# Exploring mutations in a minibinder against a transglycosylase-like protein

The target is the transglycosylase-like protein with SLT domain from Hyphomicrobiales.

Target sequence: MTAAEIEDLVGRTAQTYGIDPGLAKAIAWTESRFDRNRNSQQGARGPMQLMPATAEELGVIEICDPVANIDGGIRHLKLMLDEFQNPILAAAAYNAGAQAVYDNGGVPPFGETVRYVANVINRQMGLQVQHNKRTRGTSADTDPPSTNEMASDVIGARGSRFIKGVMQF

Starting binder sequence: MSEYEEKGEYFILLIDQMISSKKDLPEDQVEAAKKVKEAILKGDEEEAKKILKEKFNISAEVFLMIVEEAIKMKKQ

Predicted complex (target, then binder):
């Protein structure tokens, strides 16, 4: 399977489980860049980087098969979303484990986990900005303008109205 | 765009992502997200921190770390 086919399967599988396809794709990209053959030194496998113990708990028999790996990874993500009711916490739990989220009372302040969550959110936001641009277009998408220019007009303008009250740390 | 303005935009987008990513999001979390955005708009830092911790289980400190990393990674 190509990277494009893996991305599409992740999105379609997420829809089957009632999960936002953008979030699922962002996690899969962060885990493997949609590489069916991704193996970590810690033993994580495939497009969704399932640990063997997690795969066993989920009943995933062929962890290296991309279809089975993605189905198991999406089910694991669903468990984290159901557990934490928060996609930021769910992404942190997918990376660091559910116990780490409980032990820290939220997203663990680990550099790896913080970077992981940030990458997932940036990827998901990139997909959402592209979607909003298409919806923002008038009755027909006659000619797509530059994504950067359009994204700034739609999101930046609305964001700018709120910036005066932005918290300072 | 200033650094404060960019952080504010990421804060609001992250809040919107938290409430938009799940089909059956509880109504009280939707309302809490609106209150966090209002607190951010007013510059009420303590109210925003309180809501993030109580309703979303996120410390404001870690949330800012995530925002700063997200901005940094996007500029790569």
């Amino acid at each position: 399977m190509t990277a494009a086919e893996i991305e599409d399967l992740v999105g379609r599988t997420a829809q089957t489980y009632g999960i936002d396809p953008g979030l699922a794709k962002a996690i899969a990209w962060t885990e493997s860049r949609f590489d069916r053959n991704r193996n970590s030194q810690q033993g994580a496998r495939g497009p969704m980087q399932l640990m063997p113990a997690t795969a066993e708990e989920l009943g995933v028999i062929e962890i290296c098969d991309p279809v089975a790996n993605i189905d198991g990874g999406i089910r694991h993500l669903k468990l984290m979303l159901d557990e934490f009711q928060n996609p930021i916490l769910a992404a942190a739990a997918y990376n660091a484990g559910a116990q780490a989220v409980y032990d820290n009372g939220g997203v663990p302040p680990f550099g790896e986990t913080v970077r992981y969550v940030a990458n997932v959110i940036n990827r998901q936001m990139g997909l959402q900005v592209q979607h909003n641009k298409r919806t923002r277009g008038t009755s027909a998408d006659t000619d797509p303008p530059s994504t950067n220019e359009m994204a700034s007009d739609v999101i930046g303008a609305r964001g700018s109205r709120f910036i005066k009250g932005v918290m300072q740390f | 765009m200033s650094e404060y303005e960019e952080k504010g935009e990421y804060f609001i987008l992250l809040i919107d992502q938290m409430i938009s990513s799940k089909k059956d999001l509880p109504e009280d979390q939707v309302e809490a997200a609106k209150k966090v955005k209002e607190a951010i708009l007013k510059g009420d830092e303590e109210e925003a921190k309180k809501i993030l911790k109580e309703k979303f289980n996120i410390s404001a400190e870690v949330f800012l770390m995530i925002v700063e990393e997200a901005i940094k990674m996007k500029k790569q």

All structures and outcomes described here are computed predictions that have not been verified by experiment.

## 1. E5→D + F56→W

Problem: If the binder adopts E5→D + F56→W, is the pair worth keeping?

Solution: No, predicted binding declines. Neither the shorter acid in helix 1 nor the larger ring in helix 3 can be blamed from contacts, since both designs lack a reliable placement on the target. The starting design remains the template, the best design so far, from which each variant is made.

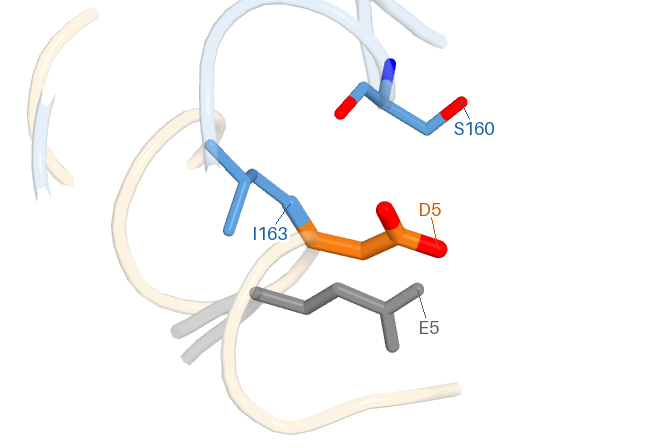
Binder E5→D near target S160 and I163, with the old side chain gray, the new one orange and target residues blue. These views use one predicted model apiece and draw its polar contacts as dashes; the discussion ignores those that don't recur across predictions.

## 2. N57→A

Problem: Briefly, what does N57→A do to binding?

Solution: It is predicted to impair it. A binder loop loses a polar amide, but with docking uncertain before and after, contacts offer no explanation. The template keeps N57.

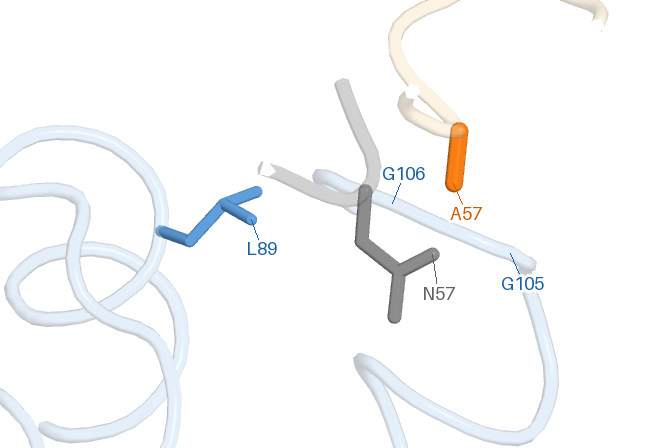
Binder N57→A with target L89, G105 and G106.

## 3. E9→I

Problem: Would you expect E9→I to destabilise the binder–target complex?

Solution: Yes, the complex is predicted to be less stable. Trading a charge in helix 1 for a branched hydrocarbon still gives no dependable pose, so the cause is unclear. The template is unchanged.

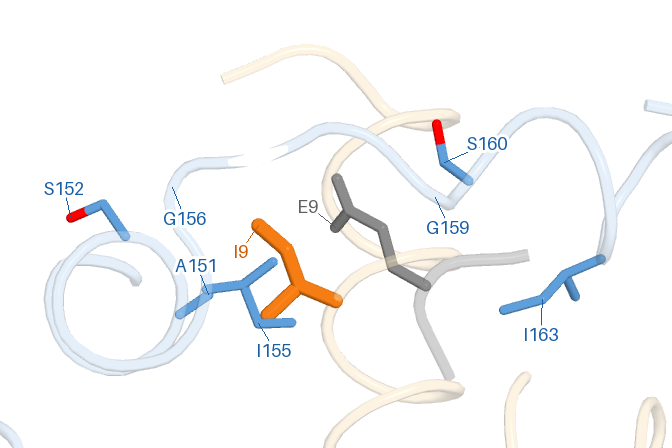
Binder E9→I with target residues including S152, I155, G156 and I163.

## 4. K22→L + I40→V

Problem: Good or bad for binding: K22→L + I40→V?

Solution: Good, according to the prediction, and the binder now takes a well-defined position. Its loop residue L22 rests against target P87, while V40 in helix 2 makes no lasting contact. Leucine plausibly suits the nonpolar proline ring better than charged lysine does, although neither mutation is tested alone. This variant becomes the template.

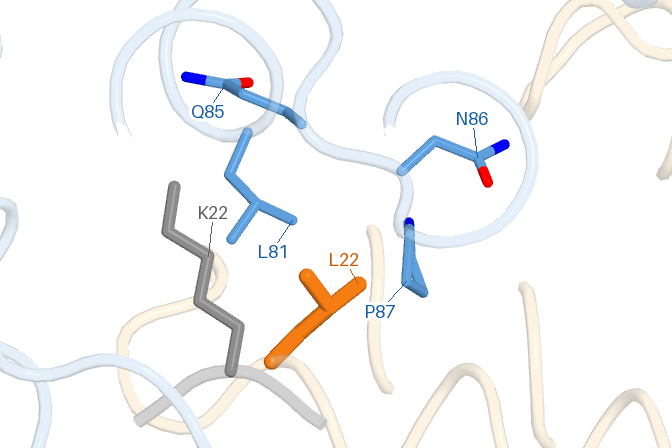
Binder K22→L with target L81, Q85, N86 and P87, the old binder overlaid on the new pose.

## 5. I19→F + L22→P + K23→I + I58→H

Problem: How would binding shift if the binder took on I19→F + L22→P + K23→I + I58→H?

Solution: It is expected to weaken, and the placement becomes uncertain again. In the template, binder L22 and I58 lie against target P87 and I88 respectively, binder K23 grazes target D20, and binder I19 has no regular partner. Rigid proline and more polar histidine may spoil the two nonpolar contacts, but the four effects cannot be separated. None is kept.

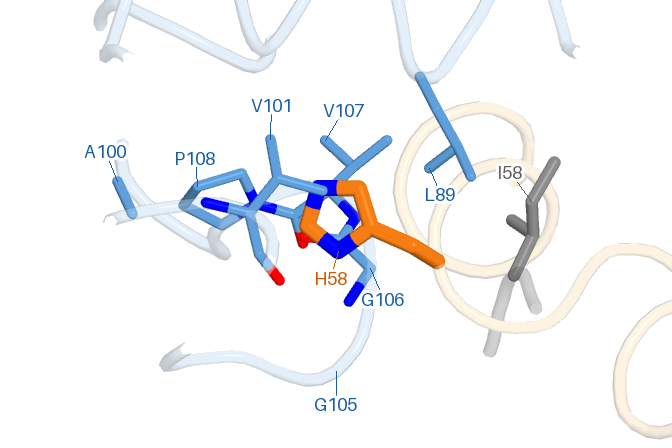
Binder I58→H with target residues including L89, G105 and V107, the variant overlaid on the earlier pose.

## 6. G8→N + Q29→K + V30→K

Problem: How would G8→N + Q29→K + V30→K change the interaction with the target?

Solution: It would strengthen the modelled interaction. Binder N8 just reaches target V166, where glycine has no consistent contact. Binder position 29 brushes target Q85 both before and after, and position 30 stays unengaged. The pose moves, and binder V62 leaves target P109. These faint contacts do not account for the gain. All three mutations enter the template.

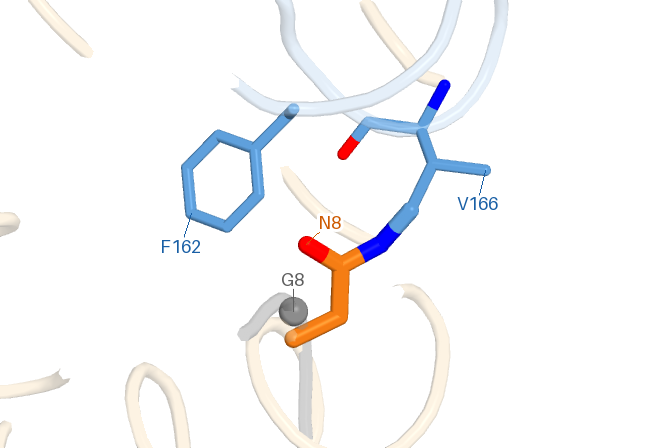
Binder G8→N with target F162 and V166, the old binder overlaid on the new pose.

## 7. A70→I

Problem: Is A70→I worth adopting for the sake of binding?

Solution: Yes, predicted binding improves. In helix 4, binder A70 touches target A118 and forms a backbone hydrogen bond to target N122. Isoleucine lacks that bond but spans target A118 and I121, and covering more of this nonpolar surface probably helps. As the pose adjusts, binder Q17 also meets target I121, while binder L13, F63 and I66 lose their packing with target M125, I88 and V107 respectively. I70 is carried forward.

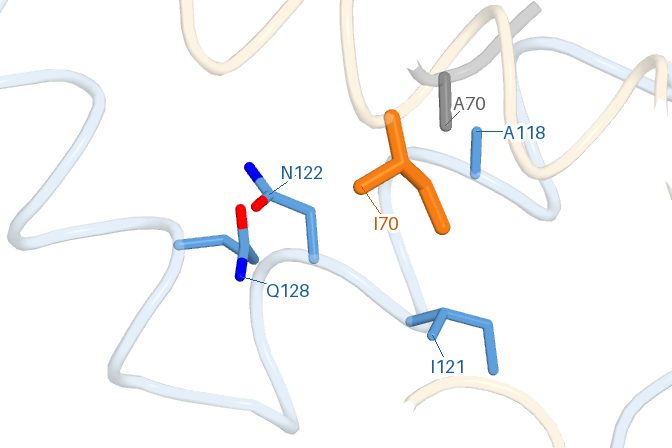
Binder A70→I with target A118, I121, N122 and Q128.

## 8. A39→K

Problem: In short, how does A39→K affect binding?

Solution: It impairs computed binding. Binder A39 in helix 2 lightly touches target M167, whereas lysine finds no steady partner and the pose changes. A long, charged side chain may be hard to accommodate here. The template retains alanine.

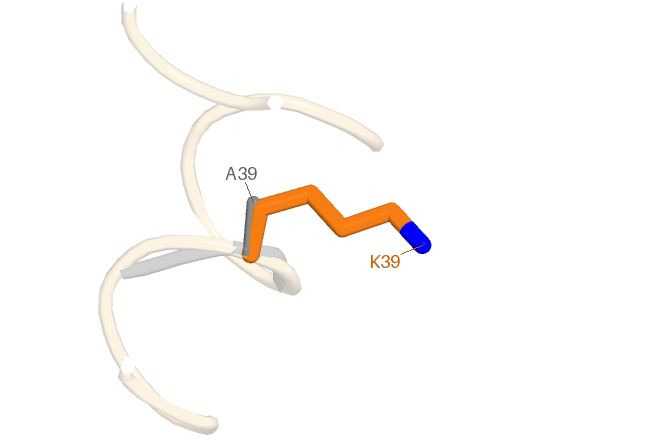
Binder A39→K, the old binder overlaid on the new pose, with no target residue near enough to draw.

## 9. L22→M

Problem: Should L22→M be expected to destabilise the complex?

Solution: No, it is predicted to stabilise it. Methionine preserves leucine's contact with target P87, and neighbouring binder S21 gains a hydrogen bond to target D20. The unbranched, flexible side chain may let the loop settle while staying nonpolar against the proline. M22 joins the template.

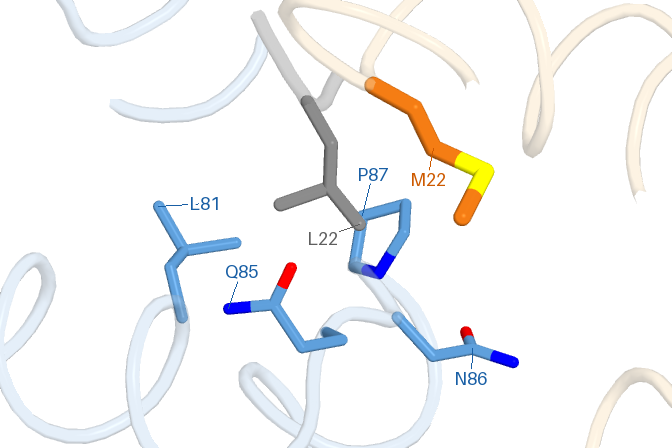
Binder L22→M with target L81, Q85, N86 and P87.

## 10. K29→Q + N57→V + A60→F

Problem: Is K29→Q + N57→V + A60→F good or bad for binding?

Solution: Bad, with a large drop in predicted binding. Binder position 29 loses the hydrogen bond it now makes to the backbone of target Q85. Binder A60 sits against target F169, but F60 holds no contact, and in the altered pose binder K49 also loses that ring. Binder position 57 exchanges glancing contacts with target L89, G105 and G106 for packing against target M167. Phenylalanine may be too bulky for alanine's place, though no mutation is isolated. The template stands.

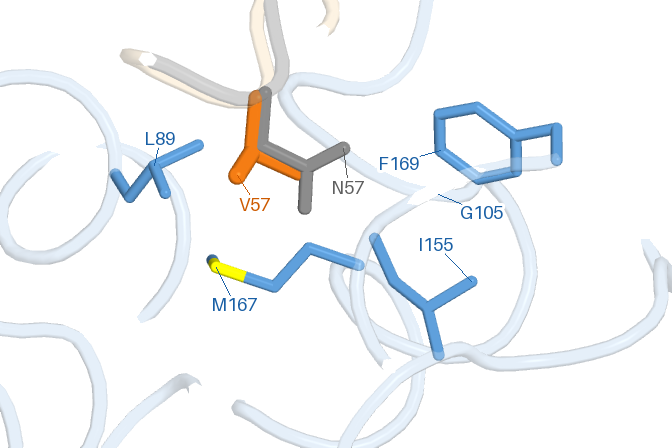
Binder N57→V with target residues including L89, G105, M167 and F169, the old binder overlaid on the new pose.

## 11. A39→L

Problem: Which way would binding move if the binder took on A39→L?

Solution: It would probably weaken, by the prediction. Neither residue contacts the target consistently, yet the binder repositions and its K29 loses the hydrogen bond to the backbone of target Q85. Since lysine also fares worse at position 39, size seems a likelier problem than charge. A39 stays.

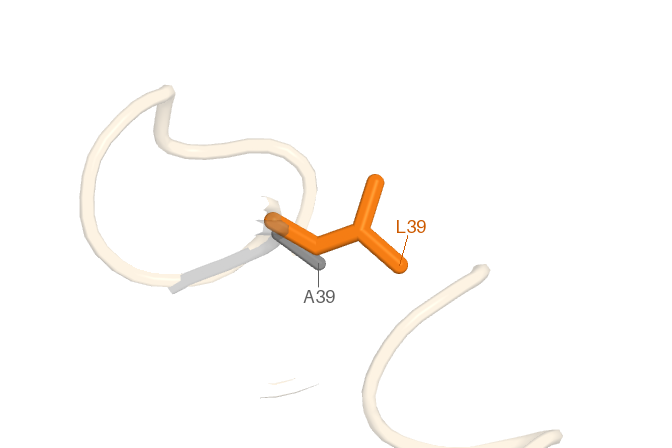
Binder A39→L, the old binder overlaid on the new pose, with no target residue within drawing range.

## 12. L13→K + K23→P + D24→K + F56→L

Problem: What would L13→K + K23→P + D24→K + F56→L do to the interaction?

Solution: The set is predicted to strengthen it. Binder position 13 still skims target M125, and position 56 keeps its backbone hydrogen bond to target N86. The light contact of binder position 23 moves from target G18 to D20, while binder K24 newly brushes target G18 and Q85.

In the shifted pose, binder M22 adds target L81 and Q85, and binder P26 also meets Q85. Binder S21 loses its bond to target D20, and binder K49 leaves target F169. A reshaped loop may fit the target more closely, but credit belongs to the whole set, which enters the template.

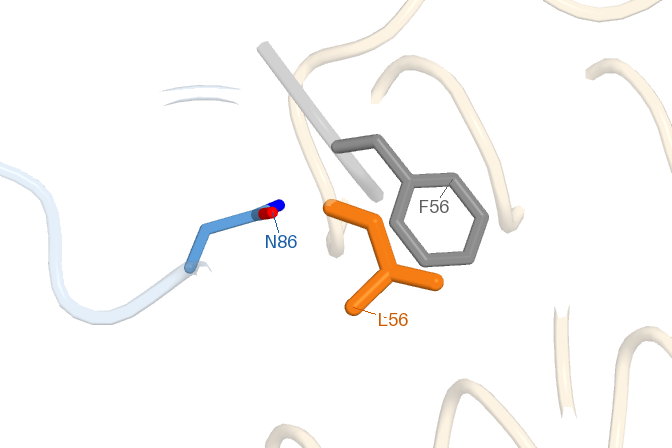
Binder F56→L with target N86.

## 13. E45→K

Problem: Would E45→K be worth keeping for binding purposes?

Solution: Not especially; predicted binding barely changes. Binder E45 in helix 3 only grazes target F162 through G165. Lysine gives up those contacts and the pose moves, suggesting that they contribute little. The template keeps E45.

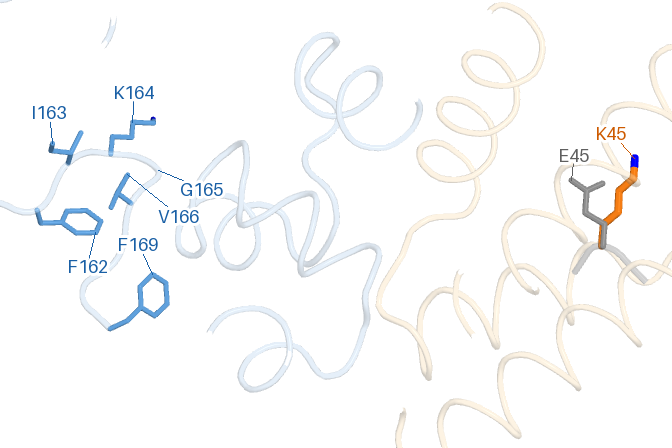
Binder E45→K with target F162 through V166 and F169.

## 14. L14→V + I19→V

Problem: Briefly, what does L14→V + I19→V mean for binding?

Solution: It improves modelled binding. Binder L14 contacts target I88 and I121, and the smaller valine retains only I121. Binder position 19 has no persistent contact either way. The pose changes, bringing binder L64 against target F169, so trimming helix 1 may let the binder seat better elsewhere. Both mutations are kept, their separate roles unresolved.

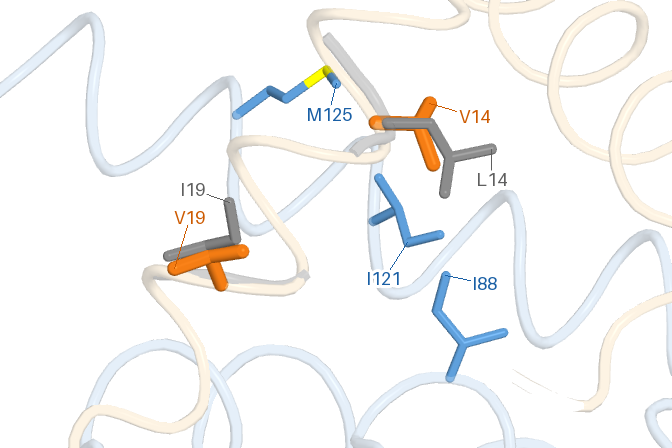
Binder L14→V + I19→V with target I88, I121 and M125.

## 15. S20→Q + K49→S

Problem: Would you expect S20→Q + K49→S to destabilise the complex?

Solution: No, predicted stability stays about the same. At binder position 20, glutamine's amide hydrogen-bonds to target Q128, as serine does. Binder positions 49 and 64 both lose target F169, and the contacts do not explain why this has no clear cost. The template is unchanged.

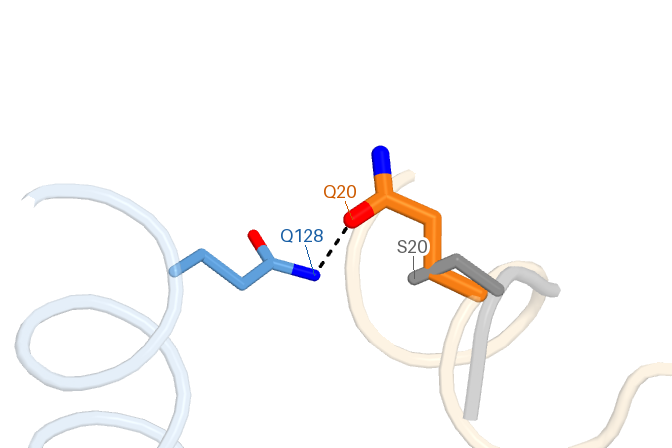
Binder S20→Q with target Q128.

## What the target wants from a binder

The best design is variant 14, with a confidently modelled interface and far better predicted binding than the start.

Final sequence: MSEYEEKNEYFIKVIDQMVSSMPKLPEDKKEAAKKVKEAVLKGDEEEAKKILKEKLNISAEVFLMIVEEIIKMKKQ

It carries G8→N + L13→K + L14→V + I19→V + K22→M + K23→P + D24→K + Q29→K + V30→K + I40→V + F56→L + A70→I.

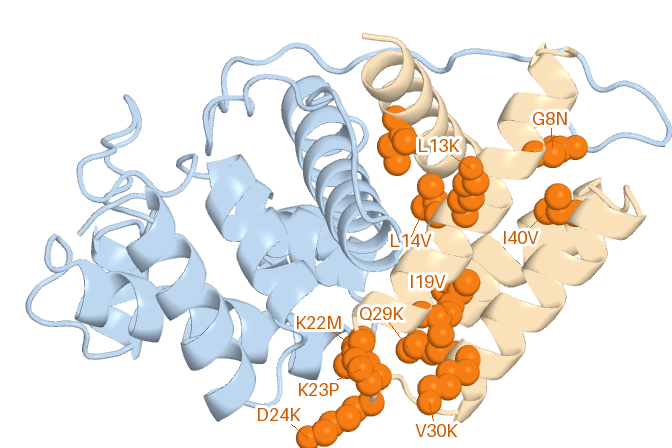
The final complex, with the target pale blue, the binder pale orange and side chains that differ from the start as orange spheres.

The predictions favor nonpolar side chains on two target patches. Binder M18, M22 and I58 cover target P87 and I88, while binder V14, M65, I66, I70 and M73 line the target helix from V114 to N122. Single mutations support methionine over leucine at binder position 22 and isoleucine over alanine at 70. At a third patch, the target's tail, binder F11, K49, A60 and L64 surround F169, and binder N8, V40 and E45 meet M167.

Hydrogen bonds complete the modelled interface. Binder Q17 and S20 reach target Q128, binder S21 and K74 reach target Q124 and N122 respectively, and binder N8 and K53 bond to the target backbone at M167 and G105. The backbone of binder L56 engages target N86.

The predictions favor keeping binder position 39 small and avoiding, on the starting sequence at least, E9→I, N57→A and E5→D + F56→W. They also disfavor the combinations containing binder P22 and H58, or Q29, V57 and F60, although individual blame there remains an inference.